Mutating a minibinder against a phage gp6-like head-tail connector protein

The binder covers a largely hydrophobic surface of the phage gp6-like head-tail connector protein, formed by helices and an adjoining loop, with polar and charged residues along its rim. The binder itself has 63 residues, arranged as two helices joined by a loop. All structures and binding effects here are computed predictions, not laboratory measurements.

Target sequence: MAETVVDPNKIASDLMVELNLDESELPTITSLVNTAISIINRSSDAPEDDTLTIPAIKTLTQATYYDRGLANGMPNGLLMMLAHLQASRGGDNNGK

Starting binder sequence: SPAALRARLEREGERAKESDKRKVDAMVASGKVDISPEERERIYEKIGKFHEVFVEAAEKAAQ

Modelled complex:
Amino acid sequence: MAETVVDPNKIASDLMVELNLDESELPTITSLVNTAISIINRSSDAPEDDTLTIPAIKTLTQATYYDRGLANGMPNGLLMMLAHLQASRGGDNNGK
Amino acid sequence: SPAALRARLEREGERAKESDKRKVDAMVASGKVDISPEERERIYEKIGKFHEVFVEAAEKAAQ
């Protein structure tokens, strides 16, 4: 249960509907979702079941779909979601 | 070429990192967020890590 919090196929299906994309884009969206999951997991210390993890994955996928290289950086919403995911962890003995 | 792609992704990543840090600064200055100086510094570090991870992932996905 806890080991399978993020479902890439569910996220991809949701995004197809949310973005009103043609069915032919599903492989692209799925690939971007899997990449986004990897990025969020490696750049965030938050647990996979954090309420912002799936929204962050969706937002990153959408951003990379329309701006593959993120030439304009992160959308503000994604930036704040990532900042919140990181800030909630707090350091304990790291450097003190 | 793969090397040209990596170099482009790294340049765009550095530019995007600076842009994202400026976005955080603007949010704090406008009062949209209330974060401590310590949290702000950690957010800058995470912005940097995000873009490093992104460049790696984007390069791998292009293979």

Each design is made from the incumbent, the best design so far, beginning with the starting binder. Mutations are always in the binder, and they carry forward only when their design becomes the incumbent.

Q: Binder Phe54, on the second helix, lies against target Ile39, Thr64, Gly69 and Leu70, while binder Glu56 forms a salt bridge with target Arg42. Would Phe54Leu with Glu56Asp hurt the binder's grip?

A: Yes, it is predicted to weaken binding, and the incumbent stays. The model cannot place this binder reliably, so there are no new contacts to read, and neither mutation can be blamed alone.

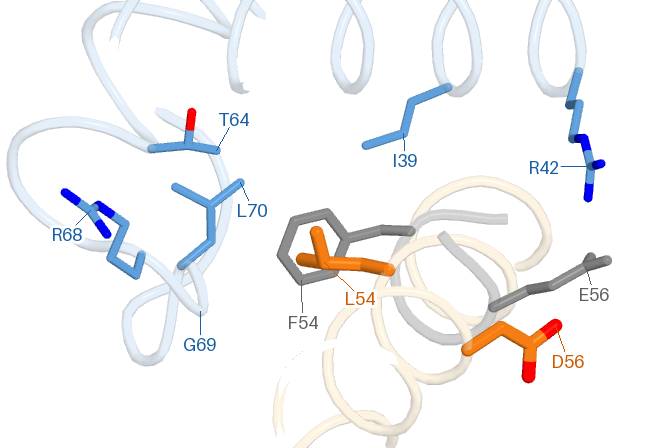
Phe54Leu and Glu56Asp near target Ile39, Arg42 and Leu70, with old side chains gray, new ones orange and target residues blue. Here and below, any dashes link polar atoms that lie close in one sampled model; the discussion ignores those that don't recur across predictions.

Q: Does Phe54Val, replacing the same ring with a small branched side chain, bring about stronger binding than the incumbent's?

A: No; predicted binding roughly matches the incumbent, which stays. Valine keeps target Gly69 and Leu70 but loses Ile39 and Thr64. Contacts shift elsewhere, with binder Ile47 reaching target Met74, for example, which may offset the loss.

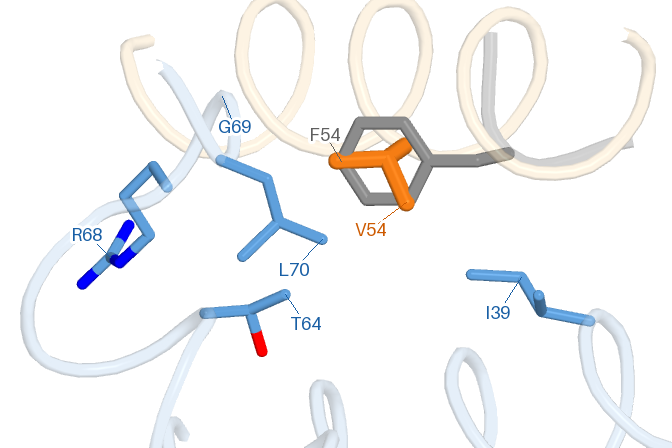
Phe54Val beside target Ile39, Thr64, Gly69 and Leu70.

Q: How does Phe54Trp, enlarging the ring that sits between target Ile39 and Leu70, alter the interaction?

A: The predicted interaction is diminished, and the mutation is dropped. No dependable binding arrangement emerges; the double ring may be too bulky for this space.

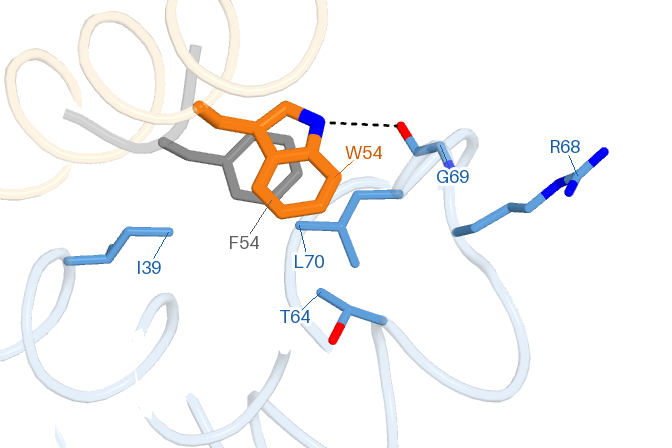
Phe54Trp beside target Ile39, Thr64, Gly69 and Leu70.

Q: With Phe54Tyr, which adds a hydroxyl to that same ring, is binding tightened or loosened?

A: Loosened, by the look of the prediction, so phenylalanine stays. The binder's placement is again uncertain. A hydroxyl may be costly to fit among mostly nonpolar neighbours.

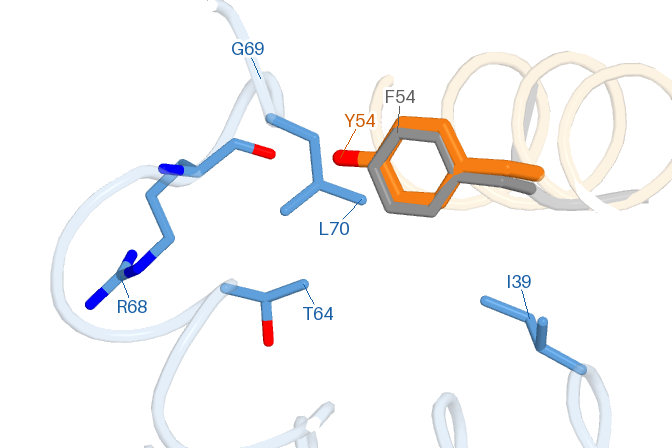
Phe54Tyr beside target Ile39, Thr64, Gly69 and Leu70.

Q: Binder Ala58, late in the second helix, has no lasting contact with the target. In the model, does Ala58Gln tighten or loosen the complex?

A: It tightens the modelled complex, and this design becomes the incumbent. Glutamine only grazes target Arg68 and Gly69. A longer polar side chain may suit this loop's edge, but such faint contacts do not explain the gain.

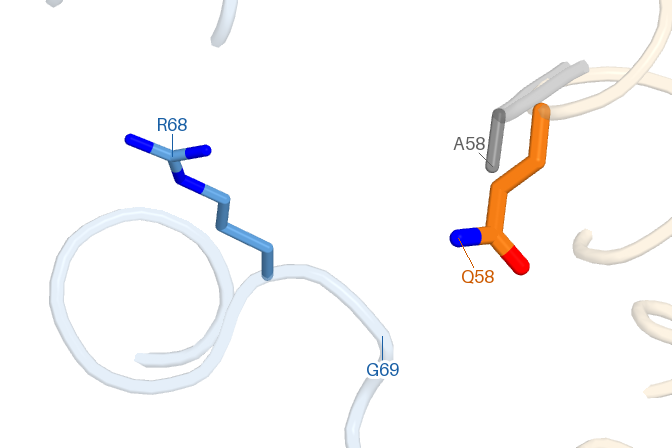
Ala58Gln near target Arg68 and Gly69.

Q: With Gln58 in place, binder Phe54 still meets target Ile39, Thr64, Gly69 and Leu70. True or false: Phe54Tyr strengthens binding in this setting.

A: False; predicted binding gets weaker, and the incumbent stands. Tyrosine hydrogen-bonds to the backbone of target Arg68 but no longer rests on Gly69. The new bond apparently does not repay the cost of accommodating the hydroxyl.

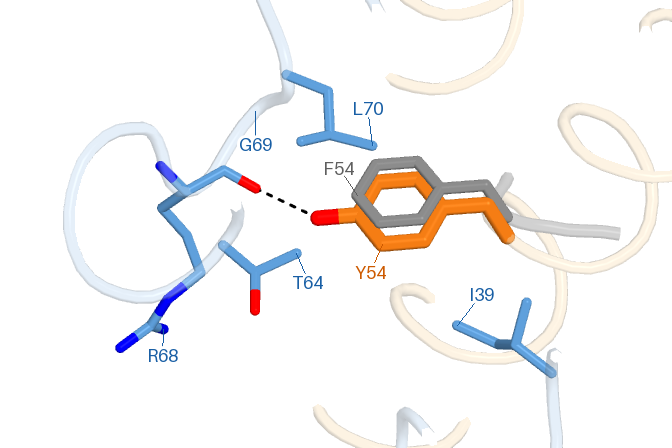
Phe54Tyr beside target Ile39, Thr64, Arg68, Gly69 and Leu70.

Q: On the second helix, binder Val53 touches target Ile39, Arg42 and Ser43, and binder Glu56 pairs with that arginine. Would Val53Ala with Glu56Asp hurt the binder's grip?

A: No, it is predicted to improve it, and both mutations join the incumbent. Alanine keeps target Ile39 and Arg42, and aspartate keeps the salt bridge. Shorter side chains may let the helices settle together, though neither mutation can take sole credit.

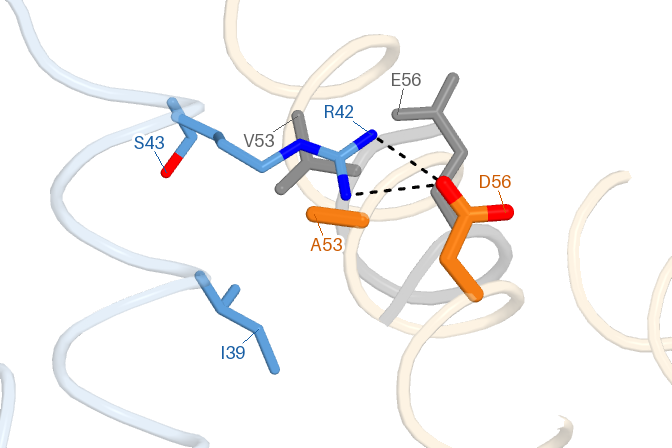
Val53Ala and Glu56Asp facing target Ile39, Arg42 and Ser43.

Q: Binder Ala16, on the first helix, just brushes target Leu70 and Gly73. Does Ala16Lys bring about stronger binding than the incumbent's?

A: Yes, stronger binding is predicted, and the mutation is kept. Lysine lies along target Ala71 and Gly73 and hydrogen-bonds to the backbone of Gly69. Its length probably helps, supplying carbons for packing and an amino group that reaches a loop carbonyl.

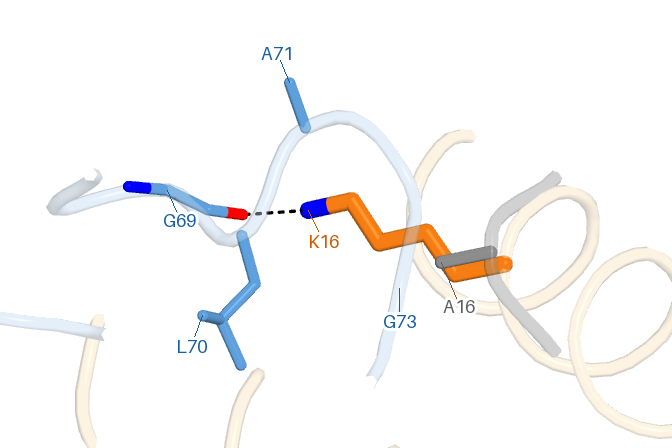
Ala16Lys beside target Gly69, Leu70, Ala71 and Gly73.

Q: Binder Lys46, on the second helix, forms a salt bridge with target Asp45 and touches Leu82 and Gln86. How does Lys46Arg alter the interaction?

A: It leaves the predicted interaction about the same, so lysine stays. Arginine hydrogen-bonds to target Ser44, Gln86 and the Ser43 backbone but gives up the salt bridge, which looks like an even trade.

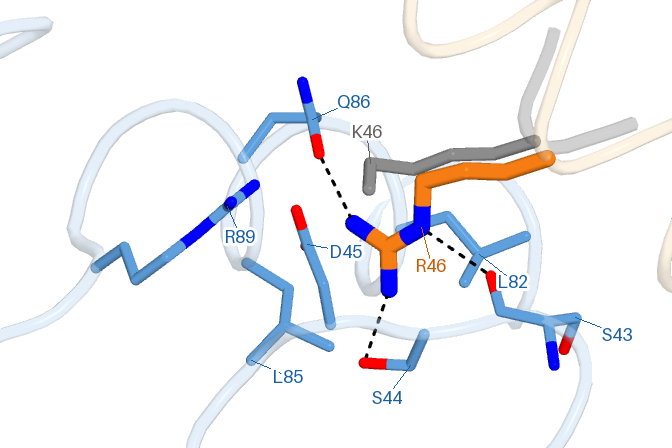
Lys46Arg among target Ser43, Ser44, Asp45, Leu82 and Gln86.

Q: Binder Ser19, on the first helix, scarcely reaches target Asn72, and binder Ile43, on the second, rests on target Ala83. With Ser19Ile and Ile43Thr, is binding tightened or loosened?

A: Tightened, according to the model, and both carry forward. The new isoleucine packs against target Asn72, while threonine keeps Ala83. Binder Lys46 also exchanges its contacts with target Asp45 and Gln86 for hydrogen bonds to the backbone of Leu82 and Leu85. Either the packing or this rearrangement could help; the two mutations' effects cannot be separated.

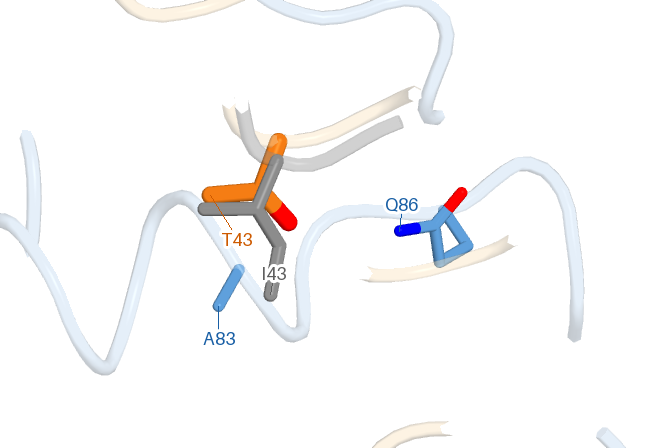
Ile43Thr near target Ala83 and Gln86.

Q: Binder Asp56 pairs with target Arg42. In the model, does Asp56Ala tighten or loosen the complex?

A: It loosens the modelled complex, so aspartate stays. Alanine makes no lasting contact, and binder Ile19 also slips off target Asn72. The likeliest cause is the loss of the negative charge opposite the arginine.

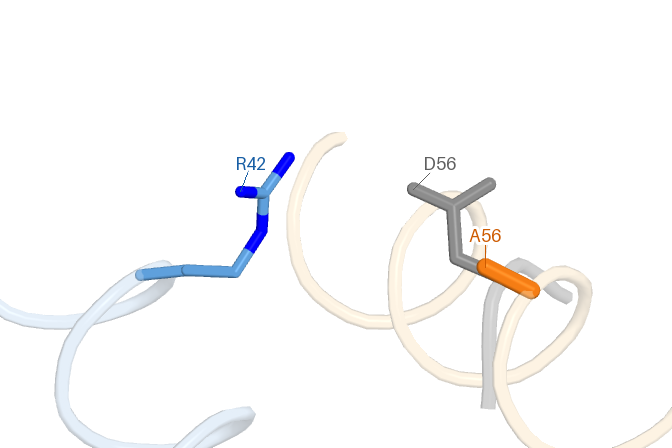
Asp56Ala opposite target Arg42.

Q: Binder Glu52, on the second helix, only skims target Arg42. True or false: Glu52Pro strengthens binding.

A: False; predicted binding is essentially unchanged, and the incumbent remains. Proline skims the same arginine, while a few contacts shift elsewhere. Proline usually strains a helix, and the contacts do not explain why it is tolerated here.

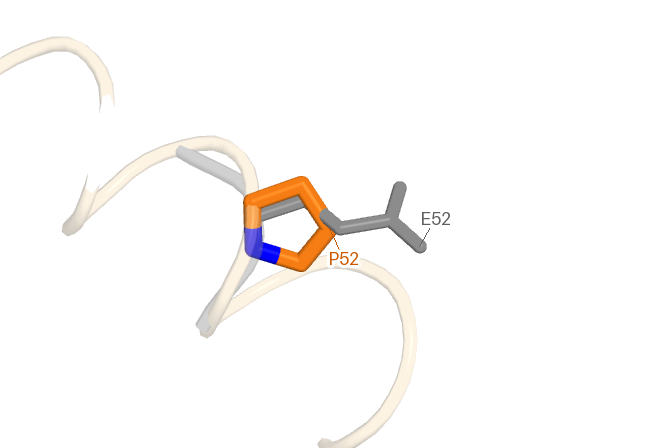
Glu52Pro, with no target residue near enough to draw.

Q: Binder Asp34, in the connecting loop, has no steady partner on the target. Would the charge reversal Asp34Lys hurt the binder's grip?

A: No, binding is expected to hold steady, and the incumbent stays. Lysine finds no steady partner either, which probably explains why the charge matters little.

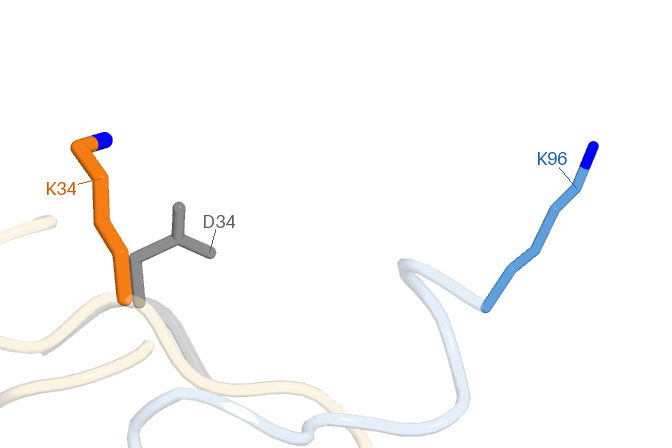
Asp34Lys with target Lys96.

Q: Binder Arg15, on the first helix, hydrogen-bonds to the backbone of target Ala71, and binder Ala53 sits against target Ile39 and Arg42. Does Arg15Trp with Ala53Ser bring about stronger binding?

A: No, predicted binding weakens, and both are dropped. Tryptophan merely brushes target Ala71 and Asn72, serine keeps alanine's partners, and binder Ile19 loses target Asn72. The missing hydrogen bond, a hydroxyl beside a nonpolar residue, or both could be responsible.

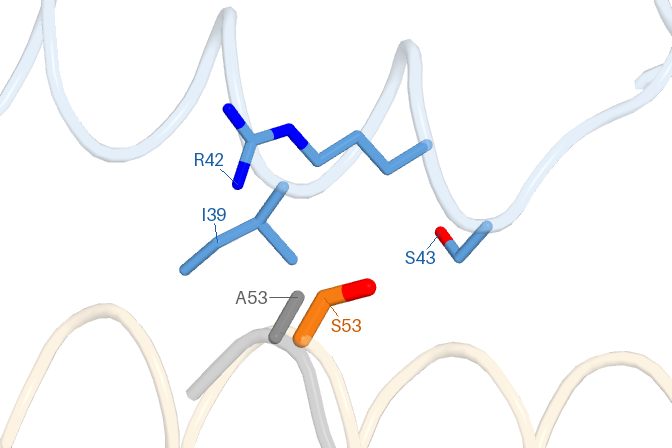
Ala53Ser facing target Ile39, Arg42 and Ser43.

Q: Binder Val33, in the connecting loop, leans on target Met80. How does Val33Leu alter the interaction?

A: The predicted interaction is enhanced, and this design becomes the incumbent. Leucine spans target Met80 and Ala83, so its extra reach plausibly covers more hydrophobic surface. Elsewhere, binder Lys46 gains a contact with target Ser44 and a hydrogen bond to the Ala83 backbone, while binder Ile47 loses target Met74.

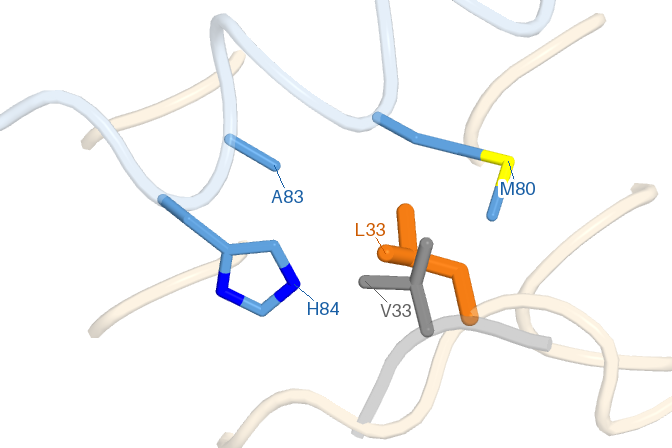
Val33Leu beside target Met80, Ala83 and His84.

Q: Binder Thr43 rests on target Ala83. With Thr43Val, which swaps a hydroxyl for a methyl group, is binding tightened or loosened?

A: Seemingly neither in the prediction, so threonine stays. Valine keeps the same partner, although binder Lys46 and Lys49 lose packing around target Ser43. The threonine hydroxyl appears dispensable.

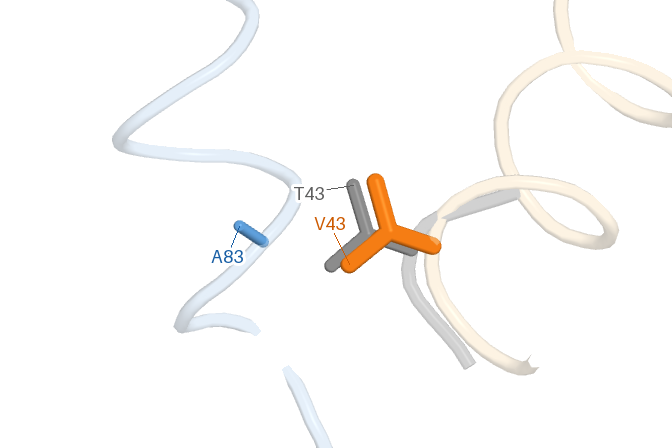
Thr43Val beside target Ala83.

Q: Binder Met27, on the first helix, lies across target Asn76, Leu79 and Met80. In the model, does Met27Leu tighten or loosen the complex?

A: Neither; modelled binding is about the same, and methionine stays. Leucine keeps target Asn76 and Met80 but misses Leu79, while binder Ile47 regains target Met74, perhaps balancing the loss.

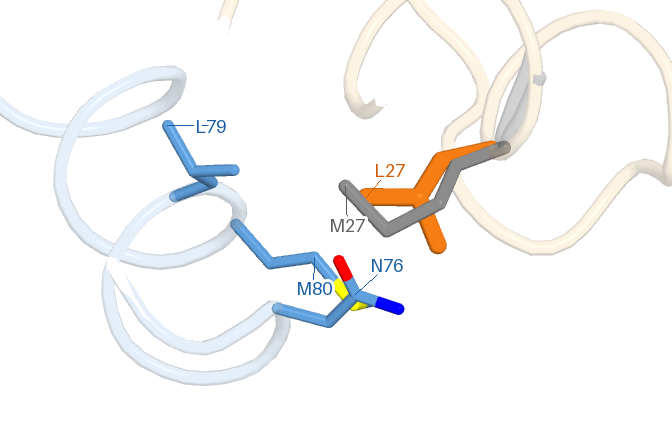
Met27Leu beside target Asn76, Leu79 and Met80.

The best design overall carries Ala16Lys, Ser19Ile, Val33Leu, Ile43Thr, Val53Ala, Glu56Asp and Ala58Gln. It is predicted to be a far better binder than the start, and its interface is modelled with confidence.

Final binder sequence: SPAALRARLEREGERKKEIDKRKVDAMVASGKLDISPEERERTYEKIGKFHEAFVDAQEKAAQ

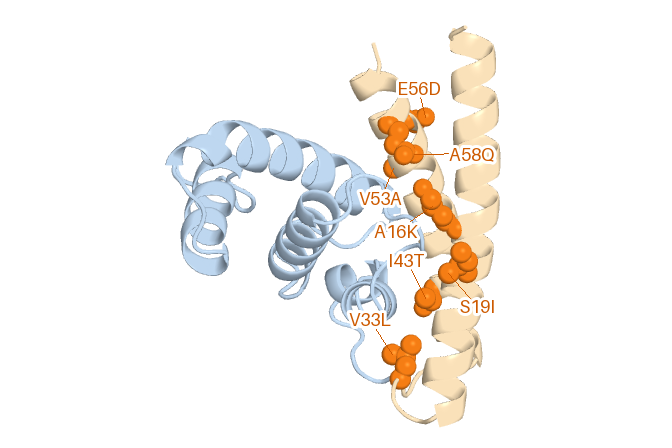
The whole final complex, with the target pale blue, the binder pale orange and side chains that differ from the start as orange spheres.

Against this target, the predictions favor a hydrophobic centre with polar contacts around it. Binder Phe50 sits among target Ile39, Leu60, Leu70, Met74 and Leu78, and binder Val24 and Ile47 cover target Leu79, though none of these is varied. Nearby, leucine is preferred to valine at binder position 33, methionine or leucine serves at 27, and threonine or valine at 43. Position 54 accepts phenylalanine or valine; tryptophan and tyrosine are disfavored, and leucine, seen only alongside Glu56Asp, is doubtful.

At the rim, the predictions favor long hydrogen-bond donors that reach the target's backbone, most clearly binder Lys16, with Arg15, Lys23 and Lys46 making similar bonds. They also favor an acid at binder position 56 opposite target Arg42, best as aspartate paired with alanine at 53, along with glutamine at 58 and the combination of Ile19 and Thr43. They argue against removing that acid, and against combining tryptophan at 15 with serine at 53.